A binder to this site on elongation factor 1-beta from Euryarchaeota had to cover exposed nonpolar side chains, on strands and an aromatic-tipped loop, while accommodating the charged groups around them.

Target sequence: MGRVAATIKIMPKDPDVDMDKLKDEIKKMIPKGVELKNFDVKPIAFGLMALYALFVMEDKEGGTEDIERAISRLEDVESVMVESVGLI

Starting nanobody: QVQLQESGGGLVQAGGSLRLSCAASGTISSIFATGWYRQAPGKEREFVATITSGGKPLYADSVKGRFTISRDNAKNTVYLQMNSLKPEDTAVYYCAVLRRDNYDQLYWGQGTQVTVSS

Computed backbone of the complex, before any changes:
Amino acid sequence: MGRVAATIKIMPKDPDVDMDKLKDEIKKMIPKGVELKNFDVKPIAFGLMALYALFVMEDKEGGTEDIERAISRLEDVESVMVESVGLI
Amino acid sequence: QVQLQESGGGLVQAGGSLRLSCAASGTISSIFATGWYRQAPGKEREFVATITSGGKPLYADSVKGRFTISRDNAKNTVYLQMNSLKPEDTAVYYCAVLRRDNYDQLYWGQGTQVTVSS
């Protein structure tokens, strides 16, 4: 049974969002069958930072949708984008 | 498809002020942040200021307290008020946008020249 690694890019709503608090909120909402592997905070443009999260999950149809939807509802999140999905 | 029109550049004496404008048209709902970079001759473009769609500004240290960025949503226009100008502020100022659907690149305007004489 194959597993999938997905990198999800998370844009905070504004530059003063506490990234550590945002990471903690995401950790509390990980769907069943999805494992969070790590976070990375990277500069993008204008001195703004984005949060990148690596998840591993079972290879099934719509596998990233539940975590994307959950993260998108967070107060401090502007947008969520799947950067990559790959079998491992 | 966002189009940017900069204006307001020119020649000013040190200590003076200018206001730059960046009017956006097209698919403006995709814009997450609008701001300015500047490029002096022989130097790389450097960040100046930005304002997010939520209205929160961010400034480079070199301009804090002198420059103010703001947005007029009715006109889809972002302004950069530049006060206490110094000769080292001389550069081409480029408006740029960061889109919600593409964080990997900026979309650039044509640039407007700002020249600060001593």
């Amino acid at each position: 049974m194959g597993r999938v690694a997905a990198t999800i890019k998370i844009m905070p709503k504004d530059p003063d969002v506490d990234m550590d608090k945002l990471k903690d909120e995401i950790k509390k909402m990980i769907p069943k069958g999805v494992e969070l592997k790590n976070f990375d905070v990277k500069p993008i443009a204008f001195g703004l930072m984005a949060l990148y999260a690596l998840f591993v999950m079972e290879d099934k149809e719509g596998g990233t949708e539940d975590i994307e939807r959950a993260i998108s509802r967070l107060e401090d999140v502007e947008s969520v984008m799947v950067e990559s999905v790959g079998l491992i | 498809q966002v189009q940017l029109q900069e204006s307001g550049g020119g020649l000013v004496q040190a200590g003076g002020s200018l206001r730059l404008s960046c009017a956006a048209s097209g698919t403006i709902s995709s814009i997450f942040a609008t701001g300015w970079y500047r490029q002096a001759p022989g130097k790389e473009r450097e960040f100046v200021a930005t304002i997010t769609s939520g209205g929160k500004p961010l400034y480079a240290d070199s301009v804090k307290g002198r420059f103010t960025i703001s947005r007029d949503n009715a006109k889809n226009t972002v302004y950069l008020q530049m006060n206490s100008l110094k000769p080292e502020d001389t550069a081409v100022y480029y408006c740029a946008v960061l889109r919600r659907d593409n964080y990997d690149q900026l979309y650039w305007g044509q640039g407007t020249q700002v020249t600060v004489s001593s």

Numbering runs sequentially along each chain, without an antibody scheme. Structures and outcomes were all computed, and none was tested experimentally.

Initially, binder A33, Y37, F47, T50, A96, L98 and L106 surrounded target F46, with Y37 also hydrogen-bonding to its backbone. Binder F32 and Y103 lay against target M11, while binder K56, R100 and D104 formed salt bridges with target D16, E78 and K9, respectively. Each variant was built on the running best, and its mutations were kept only if it improved on that design.

## Variant 1

A33M/Q105P underperformed the starting design in silico. In CDR1, M33 reached beyond target F46 to P15 and L48, but binder K56, L58 and L98 lost contact with target P15, G47 and A45, respectively. The longer side chain may have displaced its neighbours. Position 105 had no steady contact either way.

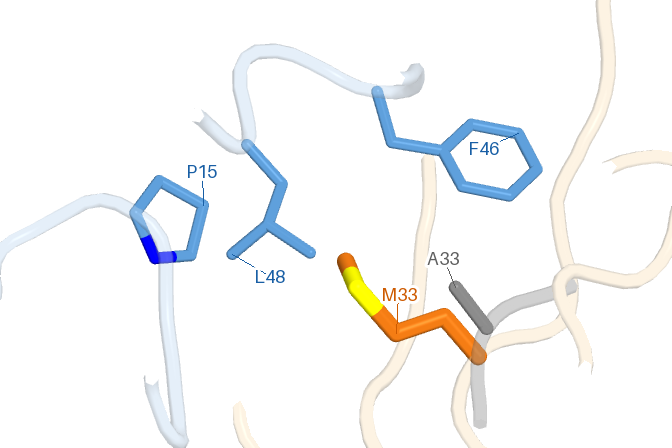
A33M near target P15, F46 and L48, with the old side chain gray, the new one orange and target residues blue. Dashes in these pictures mark polar contacts in a single prediction; the text counts only contacts that most of the models share.

## Variant 2

F32H/G35L was predicted to diminish binding. Histidine added hydrogen bonds to the backbone of target P12 and K13, while L35 only grazed target A45. Binder A33 and Y37 both lost target F46, suggesting that a side chain in place of glycine disturbed this pocket.

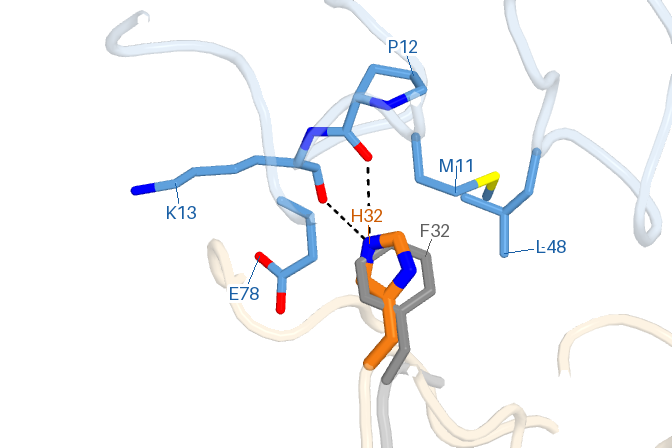
F32H beside target M11, P12, K13 and E78.

## Variant 3

With F32H/G35D, predicted affinity decreased. H32 made the same backbone hydrogen bonds, D35 found no steady partner, and binder A33 and Y37 again lost target F46. Nonpolar and acidic replacements for G35 thus gave similar losses, although the shared histidine could also have been responsible.

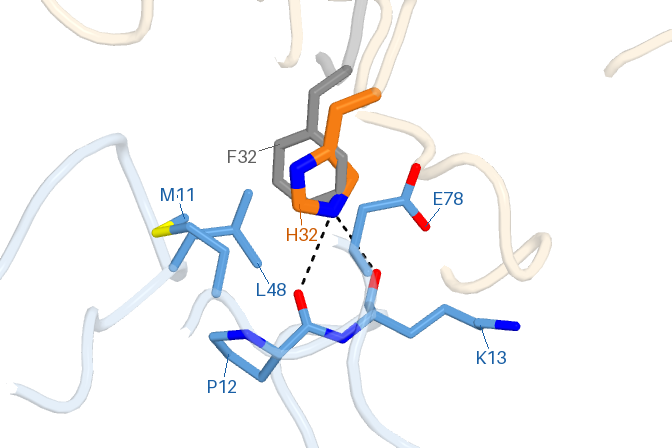
F32H with target M11, P12, K13, L48 and E78.

## Variant 4

D104V/L106P was predicted to be severely damaging. In CDR3, valine could not maintain the salt bridge to target K9, and proline kept target F46 but lost A45. Proline may also have strained the backbone.

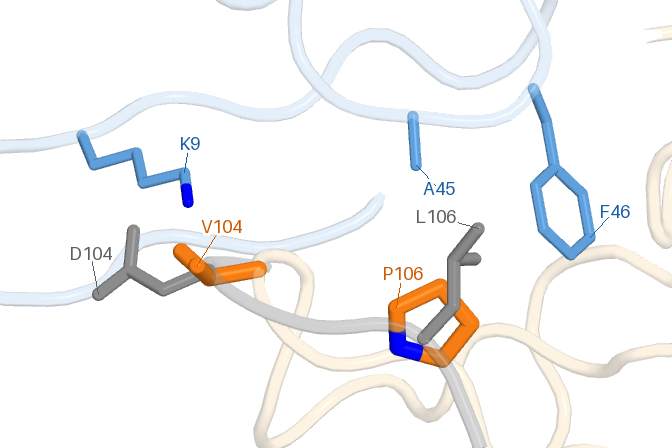
D104V/L106P near target K9, A45 and F46.

## Variant 5

T50V/T52V outperformed the starting design in silico and became the running best. Both CDR2 mutations exchanged a hydroxyl for a methyl with little change in size. V50 stayed against target F46, while V52 settled onto target D14, P15 and L48, which threonine had only brushed. Avoiding the burial of unpaired hydroxyls plausibly helped.

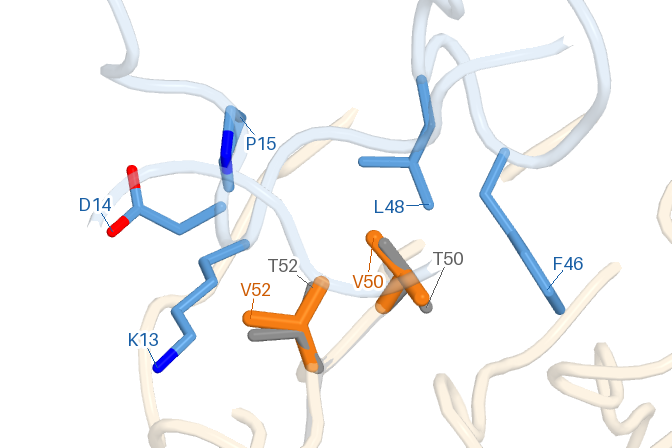
T50V/T52V facing target D14, P15, F46 and L48.

## Variant 6

A33I/A96M was predicted to destabilize the complex greatly. Both alanines had touched target F46, and enlarging them together may have left its ring no room. The variant could not be placed reliably, so its contacts were unknown.

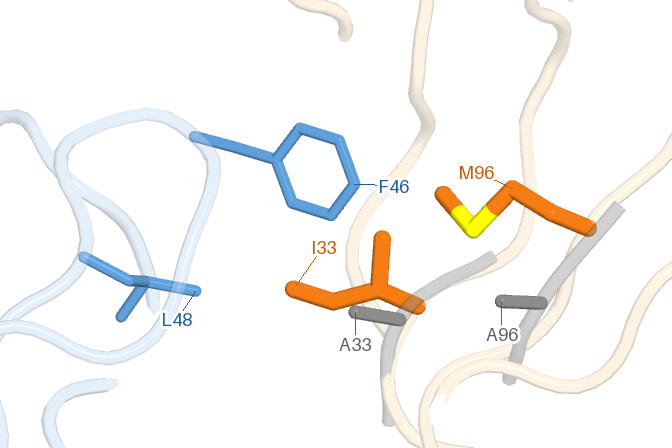
A33I/A96M near target F46 and L48.

## Variant 7

Predicted affinity fell sharply with L58G/D104G. The glycines removed the CDR2 contact with target G47 and the CDR3 salt bridge to target K9. Binder V52 and K56 also left target P15, so the interface appeared to loosen beyond the mutated positions.

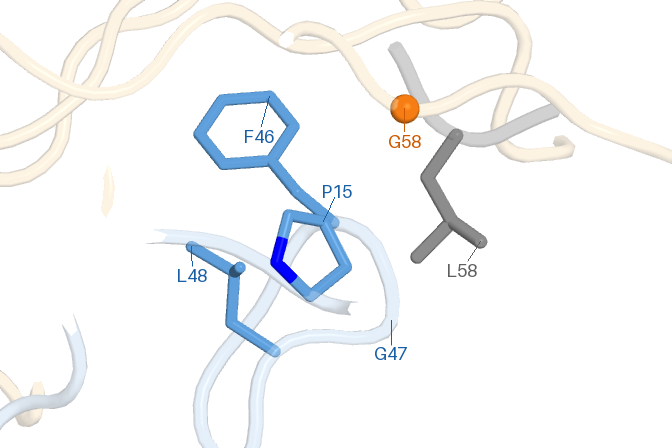
L58G near target P15, F46, G47 and L48.

## Variant 8

G35R/L58R underperformed badly in silico, and its binding geometry was uncertain. G35 had sat close to target F46 and L58 against target G47. Long, charged side chains probably fitted poorly around this nonpolar loop.

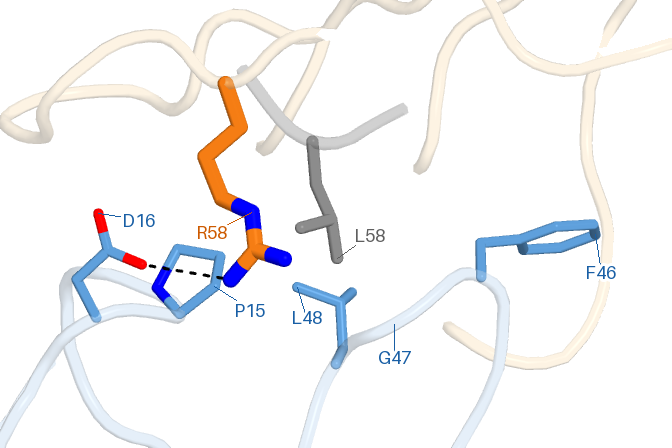
L58R near target P15, D16, F46 and G47.

## Variant 9

G54N/Y103F was predicted to boost binding and was carried forward. In CDR2, N54 hydrogen-bonded to target D14, where glycine had made no steady contact. F103 gave up tyrosine's hydrogen bond to target S79 but rested against that residue, along with K9, M11 and M81. The hydroxyl therefore seemed dispensable, though either mutation could have supplied the gain.

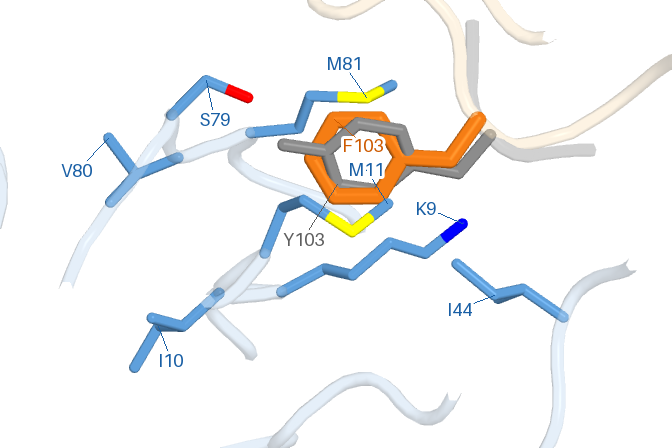
Y103F against target K9, M11, S79 and M81.

## Variant 10

A33M/L58H was predicted to destabilize the complex. M33 again extended to target P15 and L48, while H58 kept target P15 but lost G47. Binder V52 lost target P15 and L48, and the hydrogen bond from binder N54 disappeared. Methionine may have competed with CDR2 for the same surface.

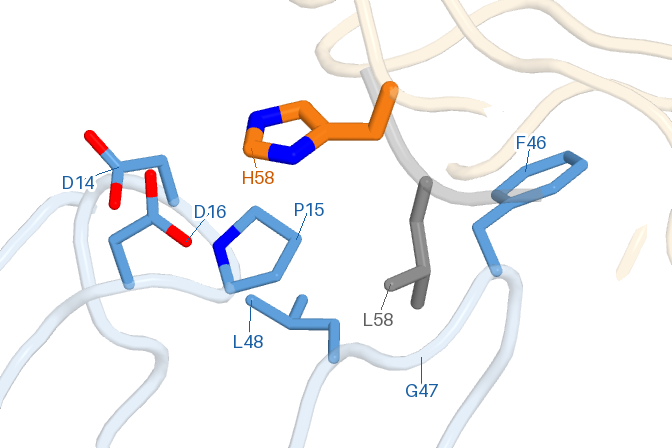
L58H near target D14, P15, G47 and L48.

## Variant 11

A33I/L98W was predicted to diminish binding substantially. I33 added target L48, and W98 in CDR3 spread from target I44 to M11, A45 and F46. The contacts did not explain the decline, though crowding was plausible.

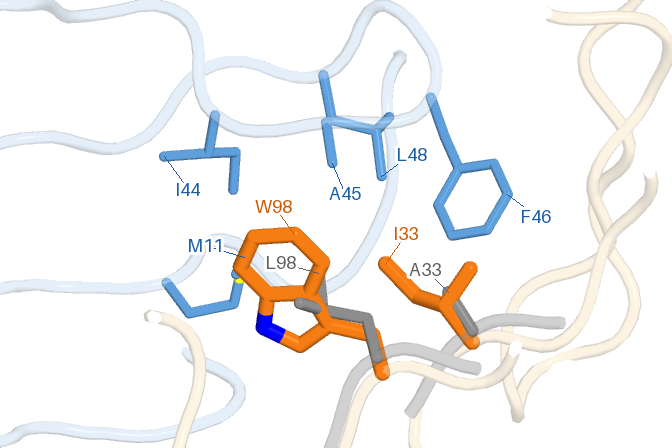
A33I/L98W with target M11, I44, A45, F46 and L48.

## Variant 12

A33S/L106E lowered predicted affinity. S33 barely reached target F46, and E106 lost it while retaining target A45. Making both positions polar probably left the aromatic ring less well covered.

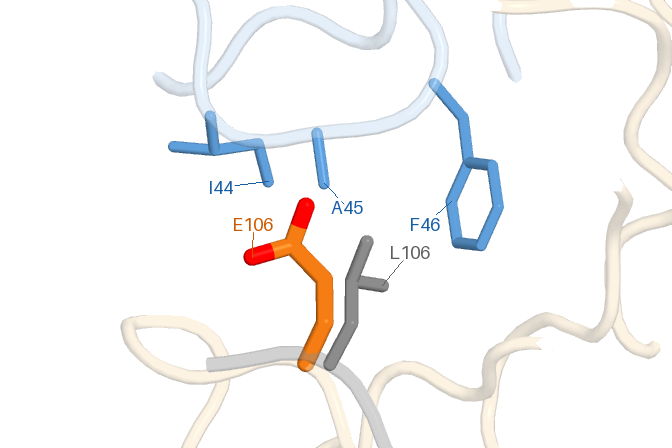
L106E beside target I44, A45 and F46.

## Variant 13

S53L/F103R was predicted to be tolerated, with no clear change, and was not kept. Position 53 in CDR2 remained marginal to target E78. R103 lost all of phenylalanine's steady contacts, and binder R100 lost its backbone hydrogen bond to target S79. Binder D104 gained target I44, but the contacts did not account for so little cost.

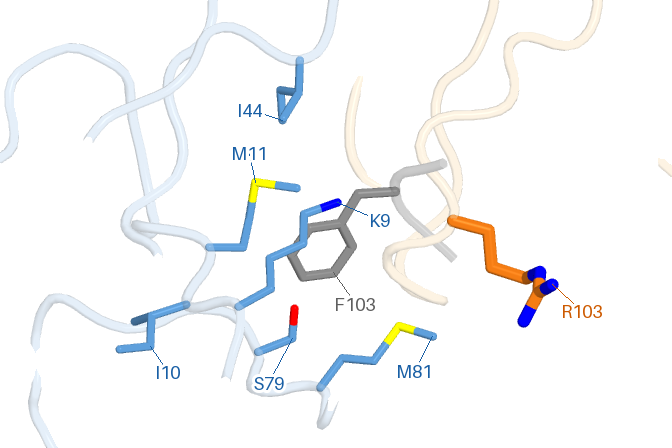
F103R near target K9, M11, S79 and M81.

## Variant 14

L58E/D104G underperformed the running best in silico. E58 lost target G47 and brought a negative charge near target D16, where repulsion was likely. G104 again removed the salt bridge to target K9.

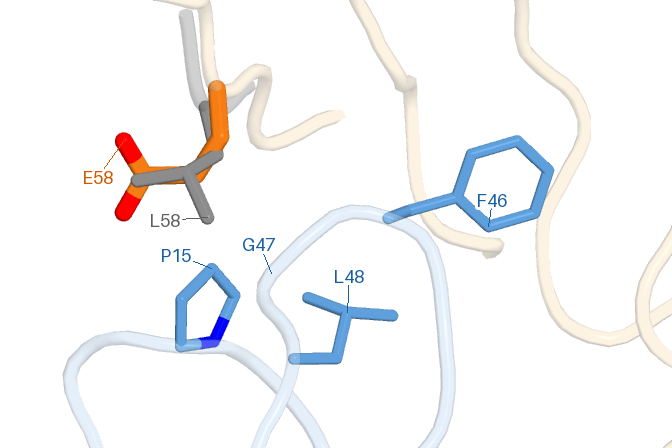
L58E near target P15, F46, G47 and L48.

## Variant 15

G35V/L106F was predicted to be highly damaging. V35 pressed against target F46, and F106 kept leucine's partners, target A45 and F46. However, binder A33 and A96 lost the F46 ring, and binder Y37 lost its hydrogen bond. The added bulk apparently shifted the ring within its pocket.

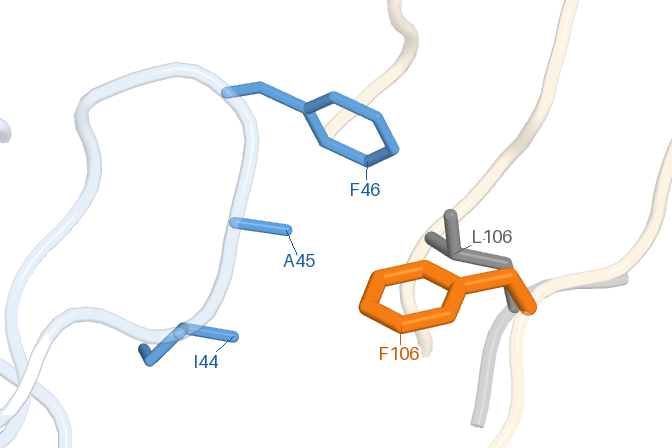
L106F beside target I44, A45 and F46.

## Variant 16

F103I/Q105E was predicted to be advantageous and became the running best. I103 retained target K9, M11 and M81 and exchanged S79 for I44, so its branched shape may have suited this largely nonpolar patch. E105 made no steady contact, but a longer-range electrostatic contribution could not be excluded.

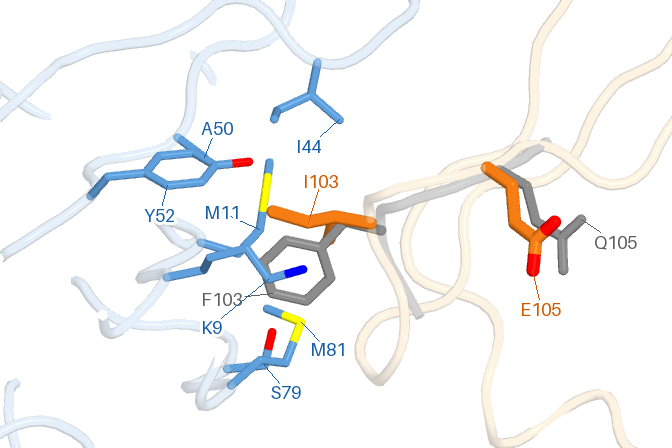
F103I/Q105E with target K9, M11, I44 and M81.

## Variant 17

With N54Y/I103L, predicted affinity decreased steeply. Y54 lay against target K13 instead of hydrogen-bonding to D14, and L103 lost target I44. Binder K56 also lost target D14, and binder L58 lost target G47. Since even arginine at 103 had been tolerated in another pairing, disruption of CDR2 seemed the likelier cause.

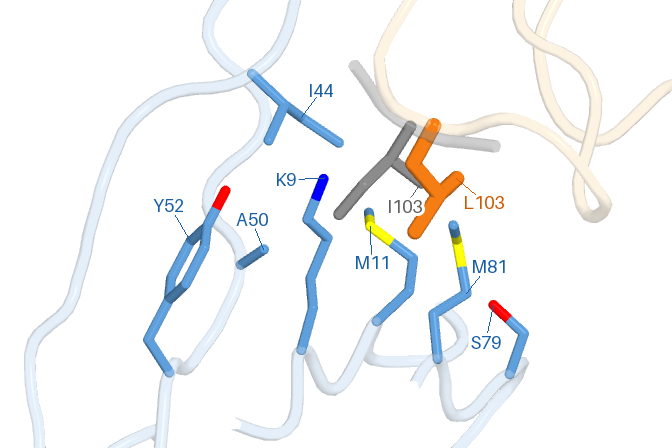
I103L near target K9, M11, I44 and M81.

## What the predictions favored

Variant 16 was the overall best, carrying T50V/T52V/G54N/Y103I/Q105E. It far outperformed the start in silico, and its interface was modelled with confidence.

Final nanobody: QVQLQESGGGLVQAGGSLRLSCAASGTISSIFATGWYRQAPGKEREFVAVIVSNGKPLYADSVKGRFTISRDNAKNTVYLQMNSLKPEDTAVYYCAVLRRDNIDELYWGQGTQVTVSS

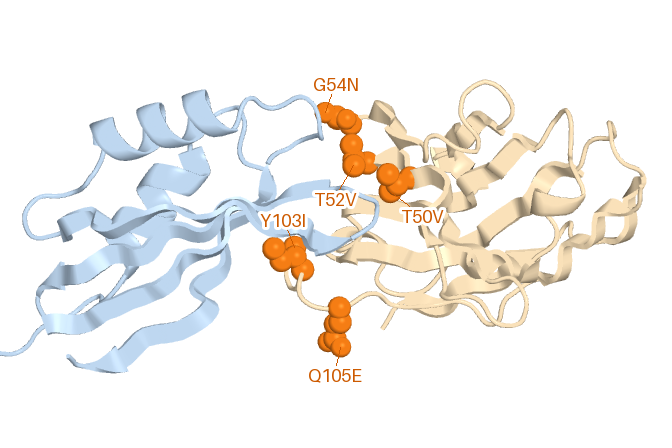
The whole final complex, with the target pale blue, the binder pale orange and side chains that differ from the start as orange spheres.

Because mutations came in pairs, preferences at single positions remained inferences. Above all, the predictions favored a snug, nonpolar pocket for target F46: small binder residues at A33, G35 and A96, aromatics at Y37 and F47, and aliphatics at V50 and L106, with Y37 bonded to the target backbone.

Around that pocket, they favored binder V52 against target P15 and L48, L58 against target G47, and F32 against target M11. Isoleucine did best at binder position 103, covering target M11, I44 and M81, though the need for a nonpolar residue there was less certain. The target's charged rim was best met by complementary binder groups: N54 and K56 for target D14, K56 for D16, R100 for E78, and D104 for K9.

The changes to avoid, by these predictions, were added bulk or polarity around target F46, replacement of binder L58, and loss of the acid at binder position 104. Extra contacts often came with poorer predicted binding, particularly when established ones were displaced.